Side-chain changes in a nanobody designed against a DUF3467 protein

The target was a DUF3467 domain-containing protein from Weissella minor, possibly a single domain of it: MGMKIEKTTQFSADLKIDEESTSFVTFSGTVDADGKPNVNFYISDMAIYMAHTNEFMSAFTKFQSEVFDYSNEMLKKETPSKEA

The starting binder was a nanobody of 124 residues: QVQLVESGGGLVQPGGSLRLSCAASGFTVSTAFIAWFRQAPGKEREGVSWLFGPNGGTTYVDSVKDRFTISRHNANNTVYLQMNMLKPEDTAIYYCAASDPKQGGISQGAYAYWGQGTQVTVSS

Predicted starting complex, target first:
């Protein structure tokens, strides 16, 4: 009889015109227990999205990099702790 | 109702070029989120190129960057993948995929509609 606890890291971000606005795109990312990354998005306001596709691509690239960098760090050897 | 049909695959020598076509029906490509995926023998299907909507940017997996170009032709409701400087490791079945409206992503799970695939073989 046994149990294995697996962890999944979740990332989220909202893309907004400004701090006071509701988001027009929501990003969701995960890194599963095997270190496999995934990135998805949902567009809640298509008209704003179509007017700001350059901003979308910049945000998407940044969000994807965060998720994939975490995945790469997770797959590396454990980082040794060094005393100064 | 939604259909995607790939064509343009074939046998090509290393360094050669091919242009794949993805003819769409039941929706318009001008506002769609469309991607090309490929599956080599014995491997998992992987994303190759993504097209993000009407004014949208494109992105590519690193291994094909600067060699492959995704584009669309709205009048024919068709998406293309221009593949240049082809290598033996590009050998695969290539699939065109589209998402449901307002959503997309990097992995195949983000895409609801798929074509039948077209074979690309790069060999001397």
């Amino acid at each position: 009889m046994g149990m294995k606890i697996e962890k999944t890291t979740q990332f989220s971000a909202d893309l907004k015109i400004d701090e006071e606005s509701t988001s027009f795109v929501t990003f969701s990312g995960t890194v599963d227990a095997d270190g496999k990354p995934n990135v998805n998005f949902y567009i809640s306001d298509m008209a704003i999205y179509m007017a700001h596709t350059n901003e979308f691509m910049s945000a998407f690239t940044k969000f994807q990099s965060e998720v994939f960098d975490y995945s790469n760090e997770m797959l590396k050897k454990e980082t040794p702790s060094k005393e100064a | 109702q939604v259909q995607l049909v790939e064509s343009g695959g074939g046998l090509v020598q290393p360094g050669g070029s091919l242009r794949l076509s993805c003819a769409a029906s039941g929706f318009t490509v001008s506002t769609a989120f469309i991607a090309w995926f490929r599956q080599a023998p014995g491997k998992e299907r992987e994303g190759v190129s993504w097209l993000f909507g009407p004014n949208g940017g494109t992105t590519y997996v690193d291994s094909v960057k600067d060699r492959f170009t995704i584009s669309r032709h709205n009048a024919n409701n068709t998406v293309y993948l221009q593949m240049n400087m082809l290598k033996p490791e590009d050998t695969a079945i290539y699939y065109c995929a589209a998402s449901d409206p307002k959503q997309g992503g990097i992995s195949q799970g983000a895409y609801a509609y798929w074509g039948q695939g077209t074979q690309v073989t790069v060999s001397s």

The site comprised a target strand from Asn38 to Ile43, the loop residues Ser44 and Asp45, and helical residues from Met46 to Phe68. The binder's CDR3 ran along the strand, with backbone hydrogen bonds from Lys102, Gly104 and Ile106 to target Ile43, Phe41 and Val39, respectively. Phe33 in CDR1 and Phe52 in CDR2 lay against a largely hydrophobic surface around target Phe41. Numbering is sequential along each chain.

All structures and binding outcomes described here were computed, and none was measured. Each round was compared with the parent, the best design up to that point.

Round 1 combined K102W/A110V, and the modelled interaction got stronger. Binder Trp102 kept the backbone bond to target Ile43, but rested against Tyr42 where the lysine had met Ile43 and Met46. Binder Val110 made fuller contact with target Asn40 than alanine had. Both changes added nonpolar surface along the strand, although this round could not apportion the credit. Both were carried forward.

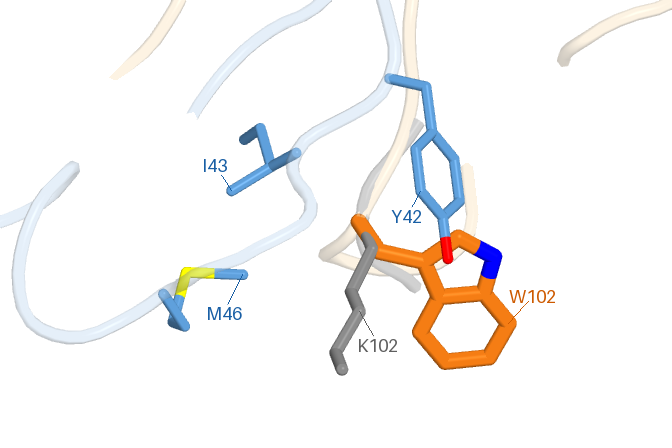
K102W beside target Tyr42, Ile43 and Met46, with the old side chain in gray, the new one in orange and target residues in blue. These views use one predicted model apiece and draw its polar contacts as dashes; only those that persist from model to model count as bonds in the text.

In round 2, T59K was predicted to diminish binding. The CDR2 threonine had only grazed target Gln64, whereas lysine lay against Phe60 and Gln64 and hydrogen-bonded to Thr61 and Gln64. However, binder Ile106 lost its side-chain contacts with target Val39 and Phe68, so the longer residue may have unsettled CDR3.

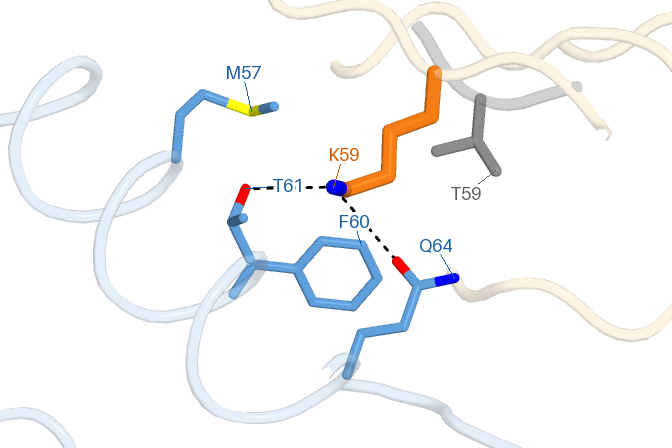
T59K with target Phe60, Thr61 and Gln64.

The P54A design of round 3 was predicted to bind more tightly. Proline in CDR2 had pressed against target Thr53, while alanine only brushed Tyr49, Met50 and Thr53, and binder Phe33 gained contact with target Phe56. Removing the ring may have let the loop settle more comfortably against the helix. This design became the parent.

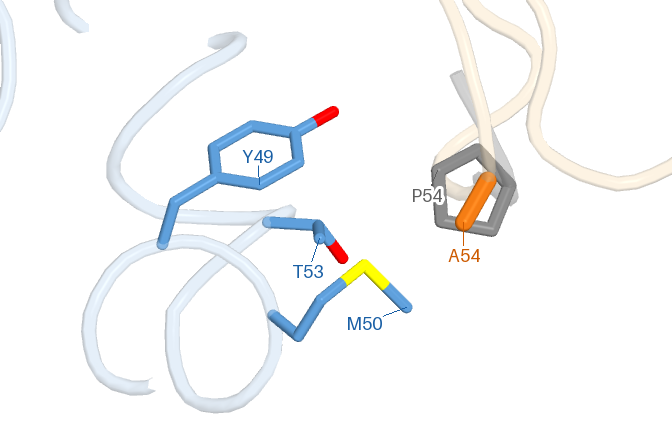
P54A with target Tyr49, Met50 and Thr53.

With F52S/G53D in round 4, the modelled interaction became much weaker, and the binder could not be placed reliably. In the parent, Phe52 had covered target Phe41, Met57 and Phe60, and Gly53 had lain near Tyr49. Losing an aromatic ring and introducing a charge beside this hydrophobic patch were both plausible causes.

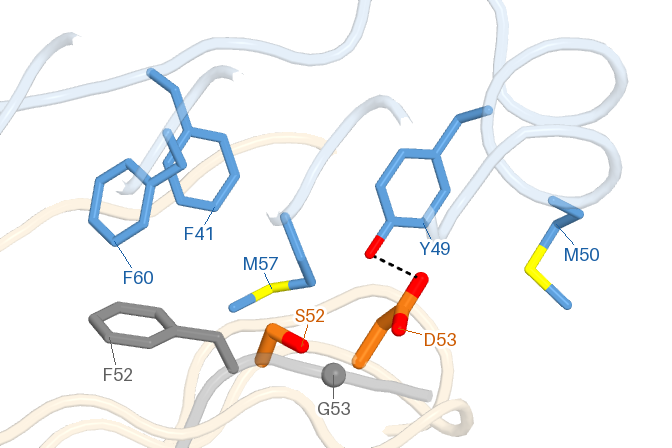
F52S/G53D with target Phe41, Tyr49, Met57 and Phe60.

Round 5 tested G57R, which left predicted binding about the same. Glycine had scarcely reached target Met57, but arginine lay along Met57 and Phe60 and hydrogen-bonded to Thr61 and Gln64. The gains were perhaps offset as binder Phe33 lost target Phe56 and binder Phe52 lost target Met57. The parent was retained.

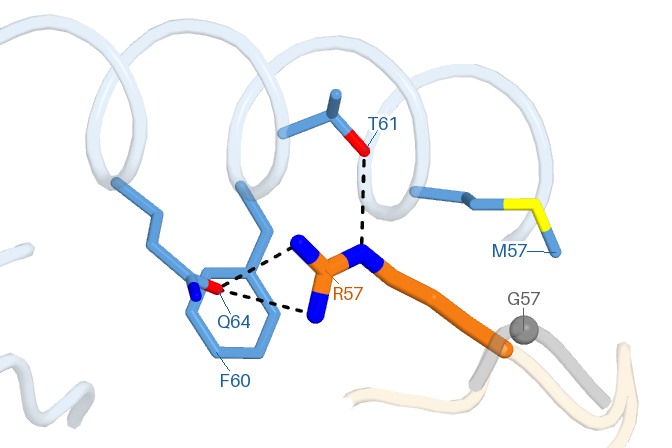
G57R with target Met57, Phe60, Thr61 and Gln64.

A54S/P101Y, in round 6, was predicted to diminish binding greatly. Binder Ser54 made no consistent contact, and the neighbouring Asn55 came away from target Thr53 and Met57. In CDR3, Tyr101 leaned on target Met46, which proline had only skimmed. Its bulk may have displaced the binder, but the serine could also have contributed.

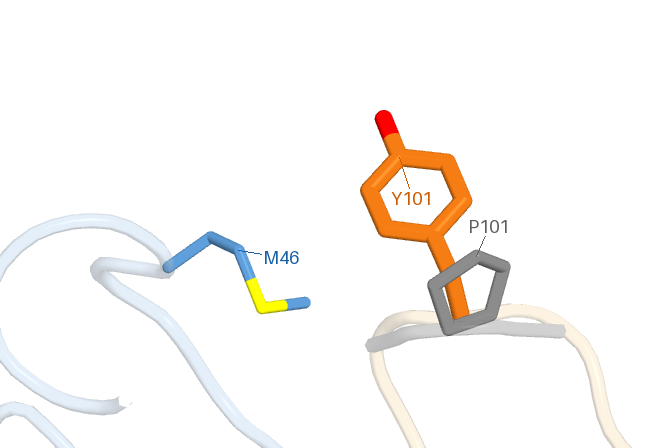
P101Y with target Met46.

Round 7 introduced T59Y, and the design was predicted to bind far more weakly. Tyrosine made closer contact with target Gln64 than threonine had, while binder Phe33 lost target Phe56. These small shifts did not explain so large an effect, but lysine and tyrosine together suggested that position 59 tolerated large residues poorly.

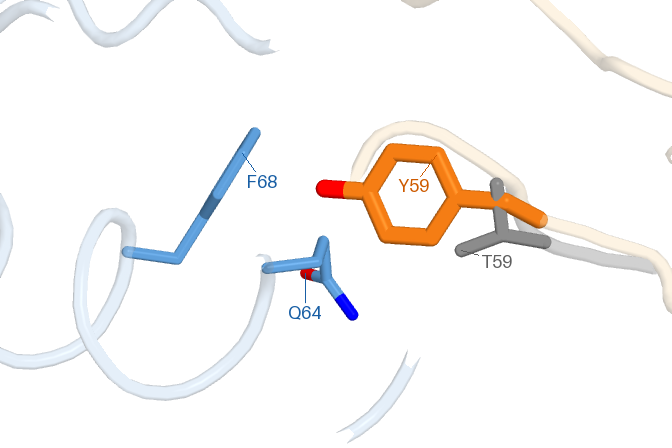
T59Y with target Gln64 and Phe68.

The modelled interaction weakened with W102G in round 8. The binder's backbone bond to target Ile43 survived, but contact with Tyr42 disappeared along with the indole ring. The tryptophan side chain therefore appeared to contribute something beyond the backbone pairing.

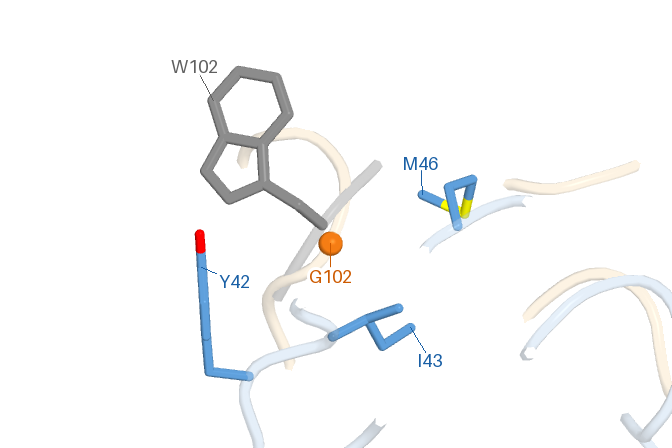
W102G with target Tyr42, Ile43 and Met46.

In round 9, P101G was predicted to boost binding. Glycine, like proline, made only glancing contact with target Ile43 and Met46. Its neighbour Trp102, however, moved from target Tyr42 onto those two residues, and binder Ile106 gained target Asn38. A more flexible backbone probably allowed CDR3 to fit the strand better. Gly101 was carried forward.

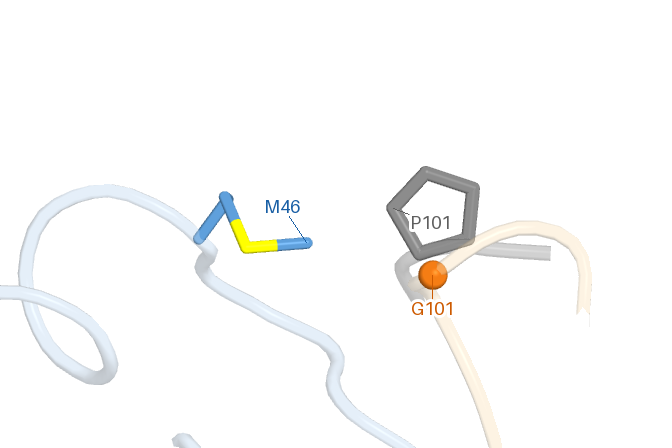
P101G with target Met46.

Round 10 restored the original lysine through W102K, and the design was predicted to bind more weakly. Lysine kept the backbone bond to target Ile43 but lacked the indole's contacts with Ile43 and Met46. Further along CDR3, hydrogen bonds from Ile106 and Ser107 to target Asn40, and from Ser107 to Asn38, were lost. Tryptophan thus seemed to steady the whole loop.

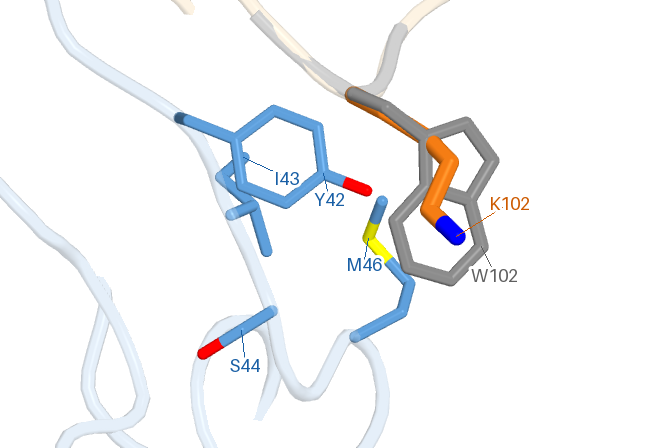
W102K with target Tyr42, Ile43 and Met46.

I106L/S107L weakened the modelled interaction in round 11. Binder Leu106 stayed against target Asn38 and Val39 but no longer reached Phe68. Leu107 touched target Asn38 and Asn40 without the hydrogen bonds that serine had made. These amides probably suited a polar partner better, although the two changes were not separated.

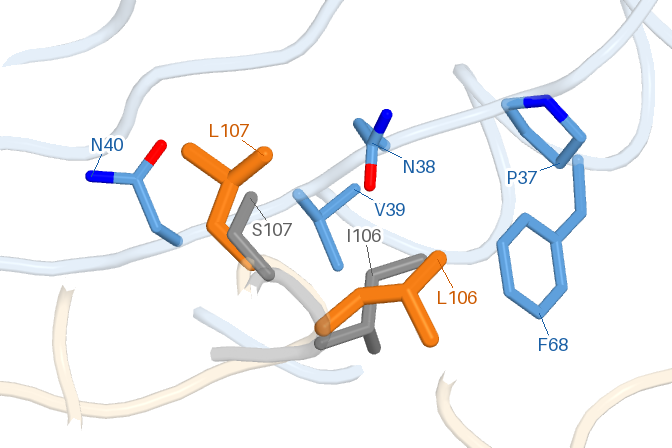
I106L/S107L with target Asn38, Val39, Asn40 and Phe68.

For G101K in round 12, the predicted result was much weaker binding. Lysine reached target Met46, which glycine had hardly met, but binder Phe33 lost target Tyr49 and binder Ile106 lost its bond to target Asn40. As with tyrosine earlier, a large residue at position 101 appeared to gain Met46 at the expense of the wider fit.

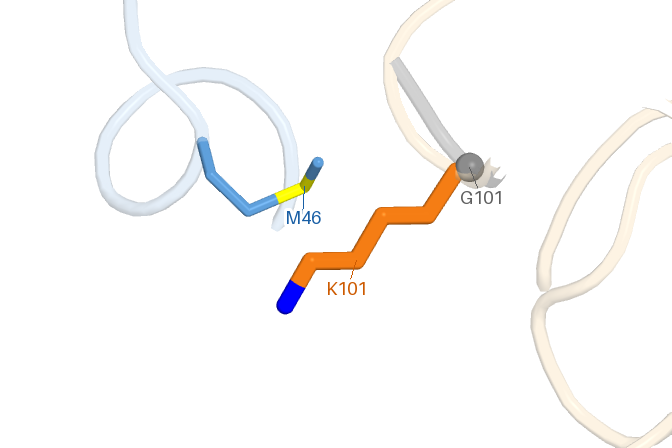
G101K with target Met46.

Round 13 paired W102F/G105A and was predicted to diminish binding sharply. Binder Phe102 kept the backbone bond and the Met46 contact, but lost side-chain contact with target Ile43. Ala105 pressed on target Asn40, which glycine had only approached, and the bonds from binder residues 106 and 107 to Asn40 were lost. Either the smaller ring or the added methyl group could have disturbed the loop.

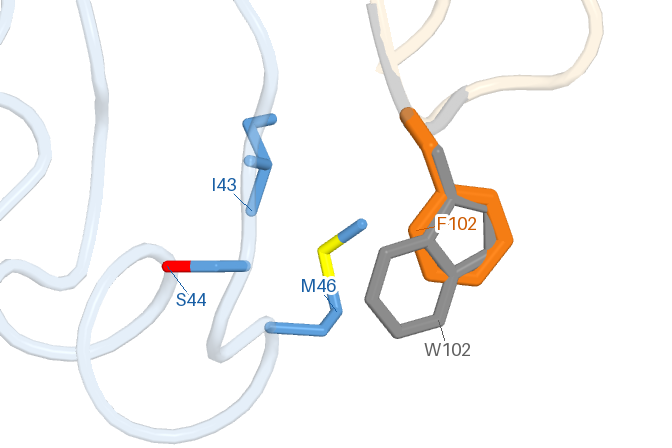
W102F with target Ile43, Ser44 and Met46.

In round 14, N55Y gave a weaker modelled interaction. The CDR2 asparagine had hydrogen-bonded to target Thr53 and Asn54 while resting on Met57, whereas tyrosine made only marginal contact with Thr53 and Met57. A compact amide apparently matched this polar stretch of helix better than a ring.

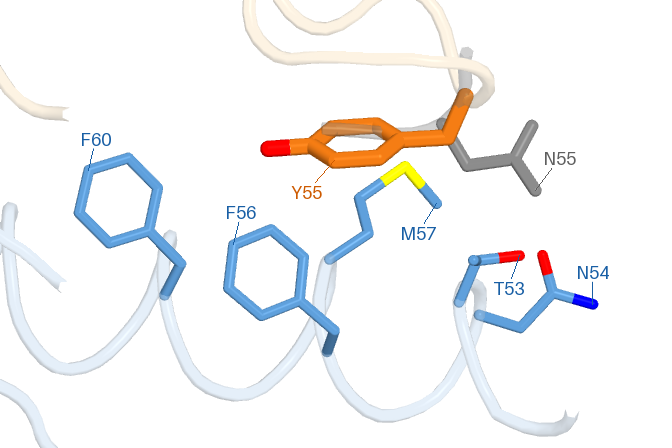
N55Y with target Thr53, Asn54 and Met57.

The G101D/W102E design of round 15 was predicted to bind much more weakly. Binder Asp101 found no stable partner. Glu102 kept the backbone bond and lay against target Tyr42 and Ile43, but lost Met46. Adjacent carboxylates were probably ill suited to a nonpolar surface close to target Asp45.

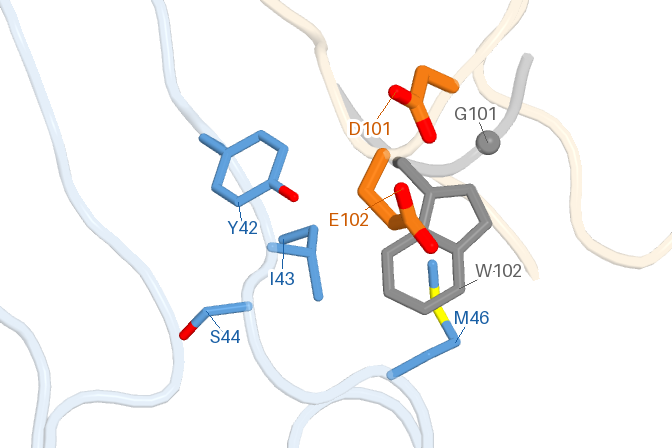
G101D/W102E with target Tyr42, Ile43 and Met46.

Round 16 made W102E alone, and the modelled interaction again became far weaker. Glutamate retained only the backbone bond to target Ile43, and binder Ile106 and Ser107 lost hydrogen bonds further along the strand. This change was thus sufficient for a large predicted loss. It cost more than lysine had, consistent with a particular penalty for negative charge here.

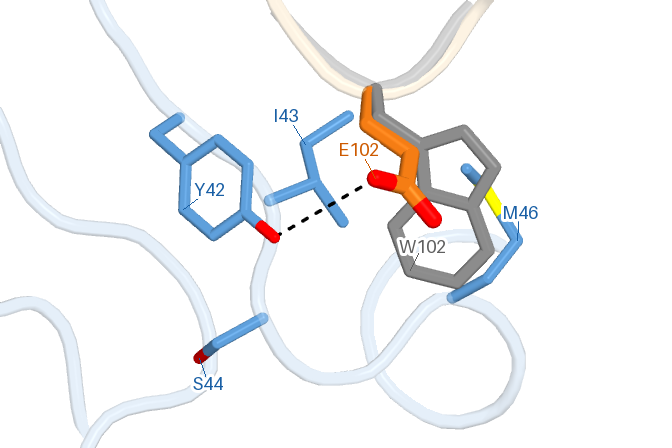
W102E with target Tyr42, Ile43 and Met46.

F52M, in round 17, made little difference to predicted binding. Methionine kept the phenylalanine's contacts with target Phe41 and Phe60 and added Phe56 and Met57, while CDR3 lost hydrogen bonds to target Asn38 and Asn40. The patch seemed to accept a large hydrophobic residue whether or not it was aromatic. Phe52 stayed in the parent.

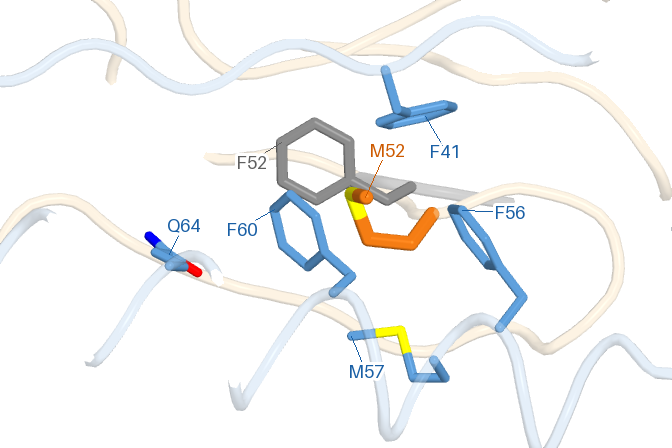
F52M with target Phe41, Phe56, Met57 and Phe60.

Round 18 introduced I106Y, which was predicted to boost binding. Tyrosine preserved the backbone's bonds to target Val39 and Asn40 and the contacts with Val39 and Phe68, while giving up Asn38. It also lay against target Gln64 and hydrogen-bonded to it, as binder Thr59 lost its own bond there. A ring with a polar tip plausibly suited this mixed surface between strand and helix. The change was kept.

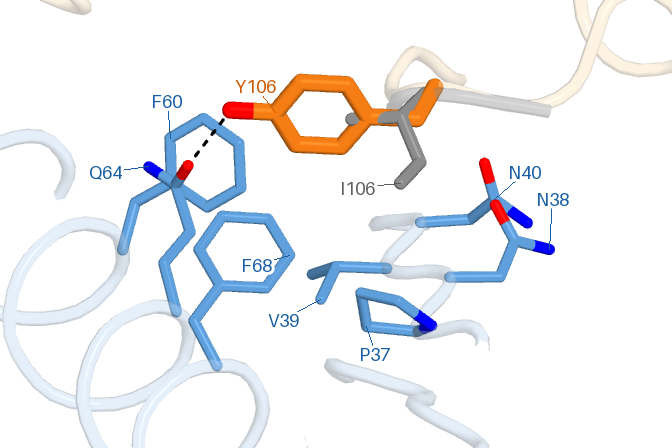
I106Y with target Val39, Asn40, Gln64 and Phe68.

With F33Y/G56P in round 19, the design was predicted to bind more weakly. Binder Tyr33 stayed against target Phe41 and Ile43 but exchanged nonpolar contact with Tyr49 for a hydrogen bond. Pro56 lost the glycine's light contact with target Met57 and Phe60. Binder Phe52 also left target Phe41, and binder Asn55 lost its hydrogen bonds. Proline may have distorted CDR2, although an effect of the new hydroxyl could not be excluded.

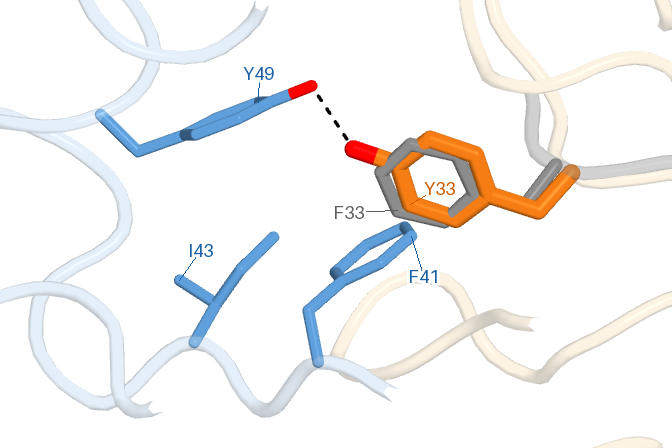
F33Y with target Phe41, Ile43 and Tyr49.

The best design was that of round 18, carrying P54A/P101G/K102W/I106Y/A110V. Its interface was modelled with confidence, and it was predicted to bind far more tightly than the starting nanobody.

Its sequence was: QVQLVESGGGLVQPGGSLRLSCAASGFTVSTAFIAWFRQAPGKEREGVSWLFGANGGTTYVDSVKDRFTISRHNANNTVYLQMNMLKPEDTAIYYCAASDGWQGGYSQGVYAYWGQGTQVTVSS

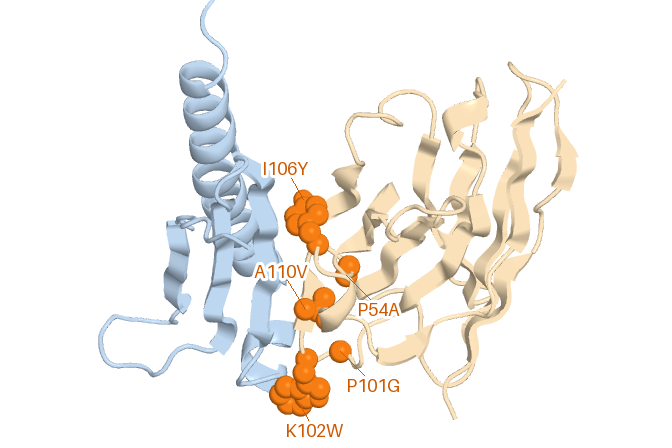
The final complex, with the target in pale blue, the binder in pale orange and the side chains that differ from the start as orange spheres.

Overall, the predictions favored a CDR3 paired with the target strand through the backbone of residues 102, 104 and 106, with a large aromatic side chain at each end. Tryptophan at 102 covered target Ile43 and Met46, and tyrosine at 106 spanned target Val39, Gln64 and Phe68. Glycine was preferred at 101 and alanine over proline at 54. Small polar residues, Asn55 and Ser107, matched the target's Thr53 and Asn54 and its Asn38 and Asn40, respectively. The hydrophobic patch around target Phe41 was served by binder Phe33 and by phenylalanine or methionine at 52. Val110 was retained but never tested alone.

The predictions disfavored large residues at binder positions 59 and 101, tyrosine at 55, and glycine or a charged residue at 102, especially glutamate. Paired changes also argued, less conclusively, against polar replacements at 52 and 53, proline at 56, alanine at 105 and leucines at 106 and 107. Additional contacts alone did not ensure tighter predicted binding, and the favored side chains were those that fitted their local surface while leaving the strand pairing and hydrophobic patch in place.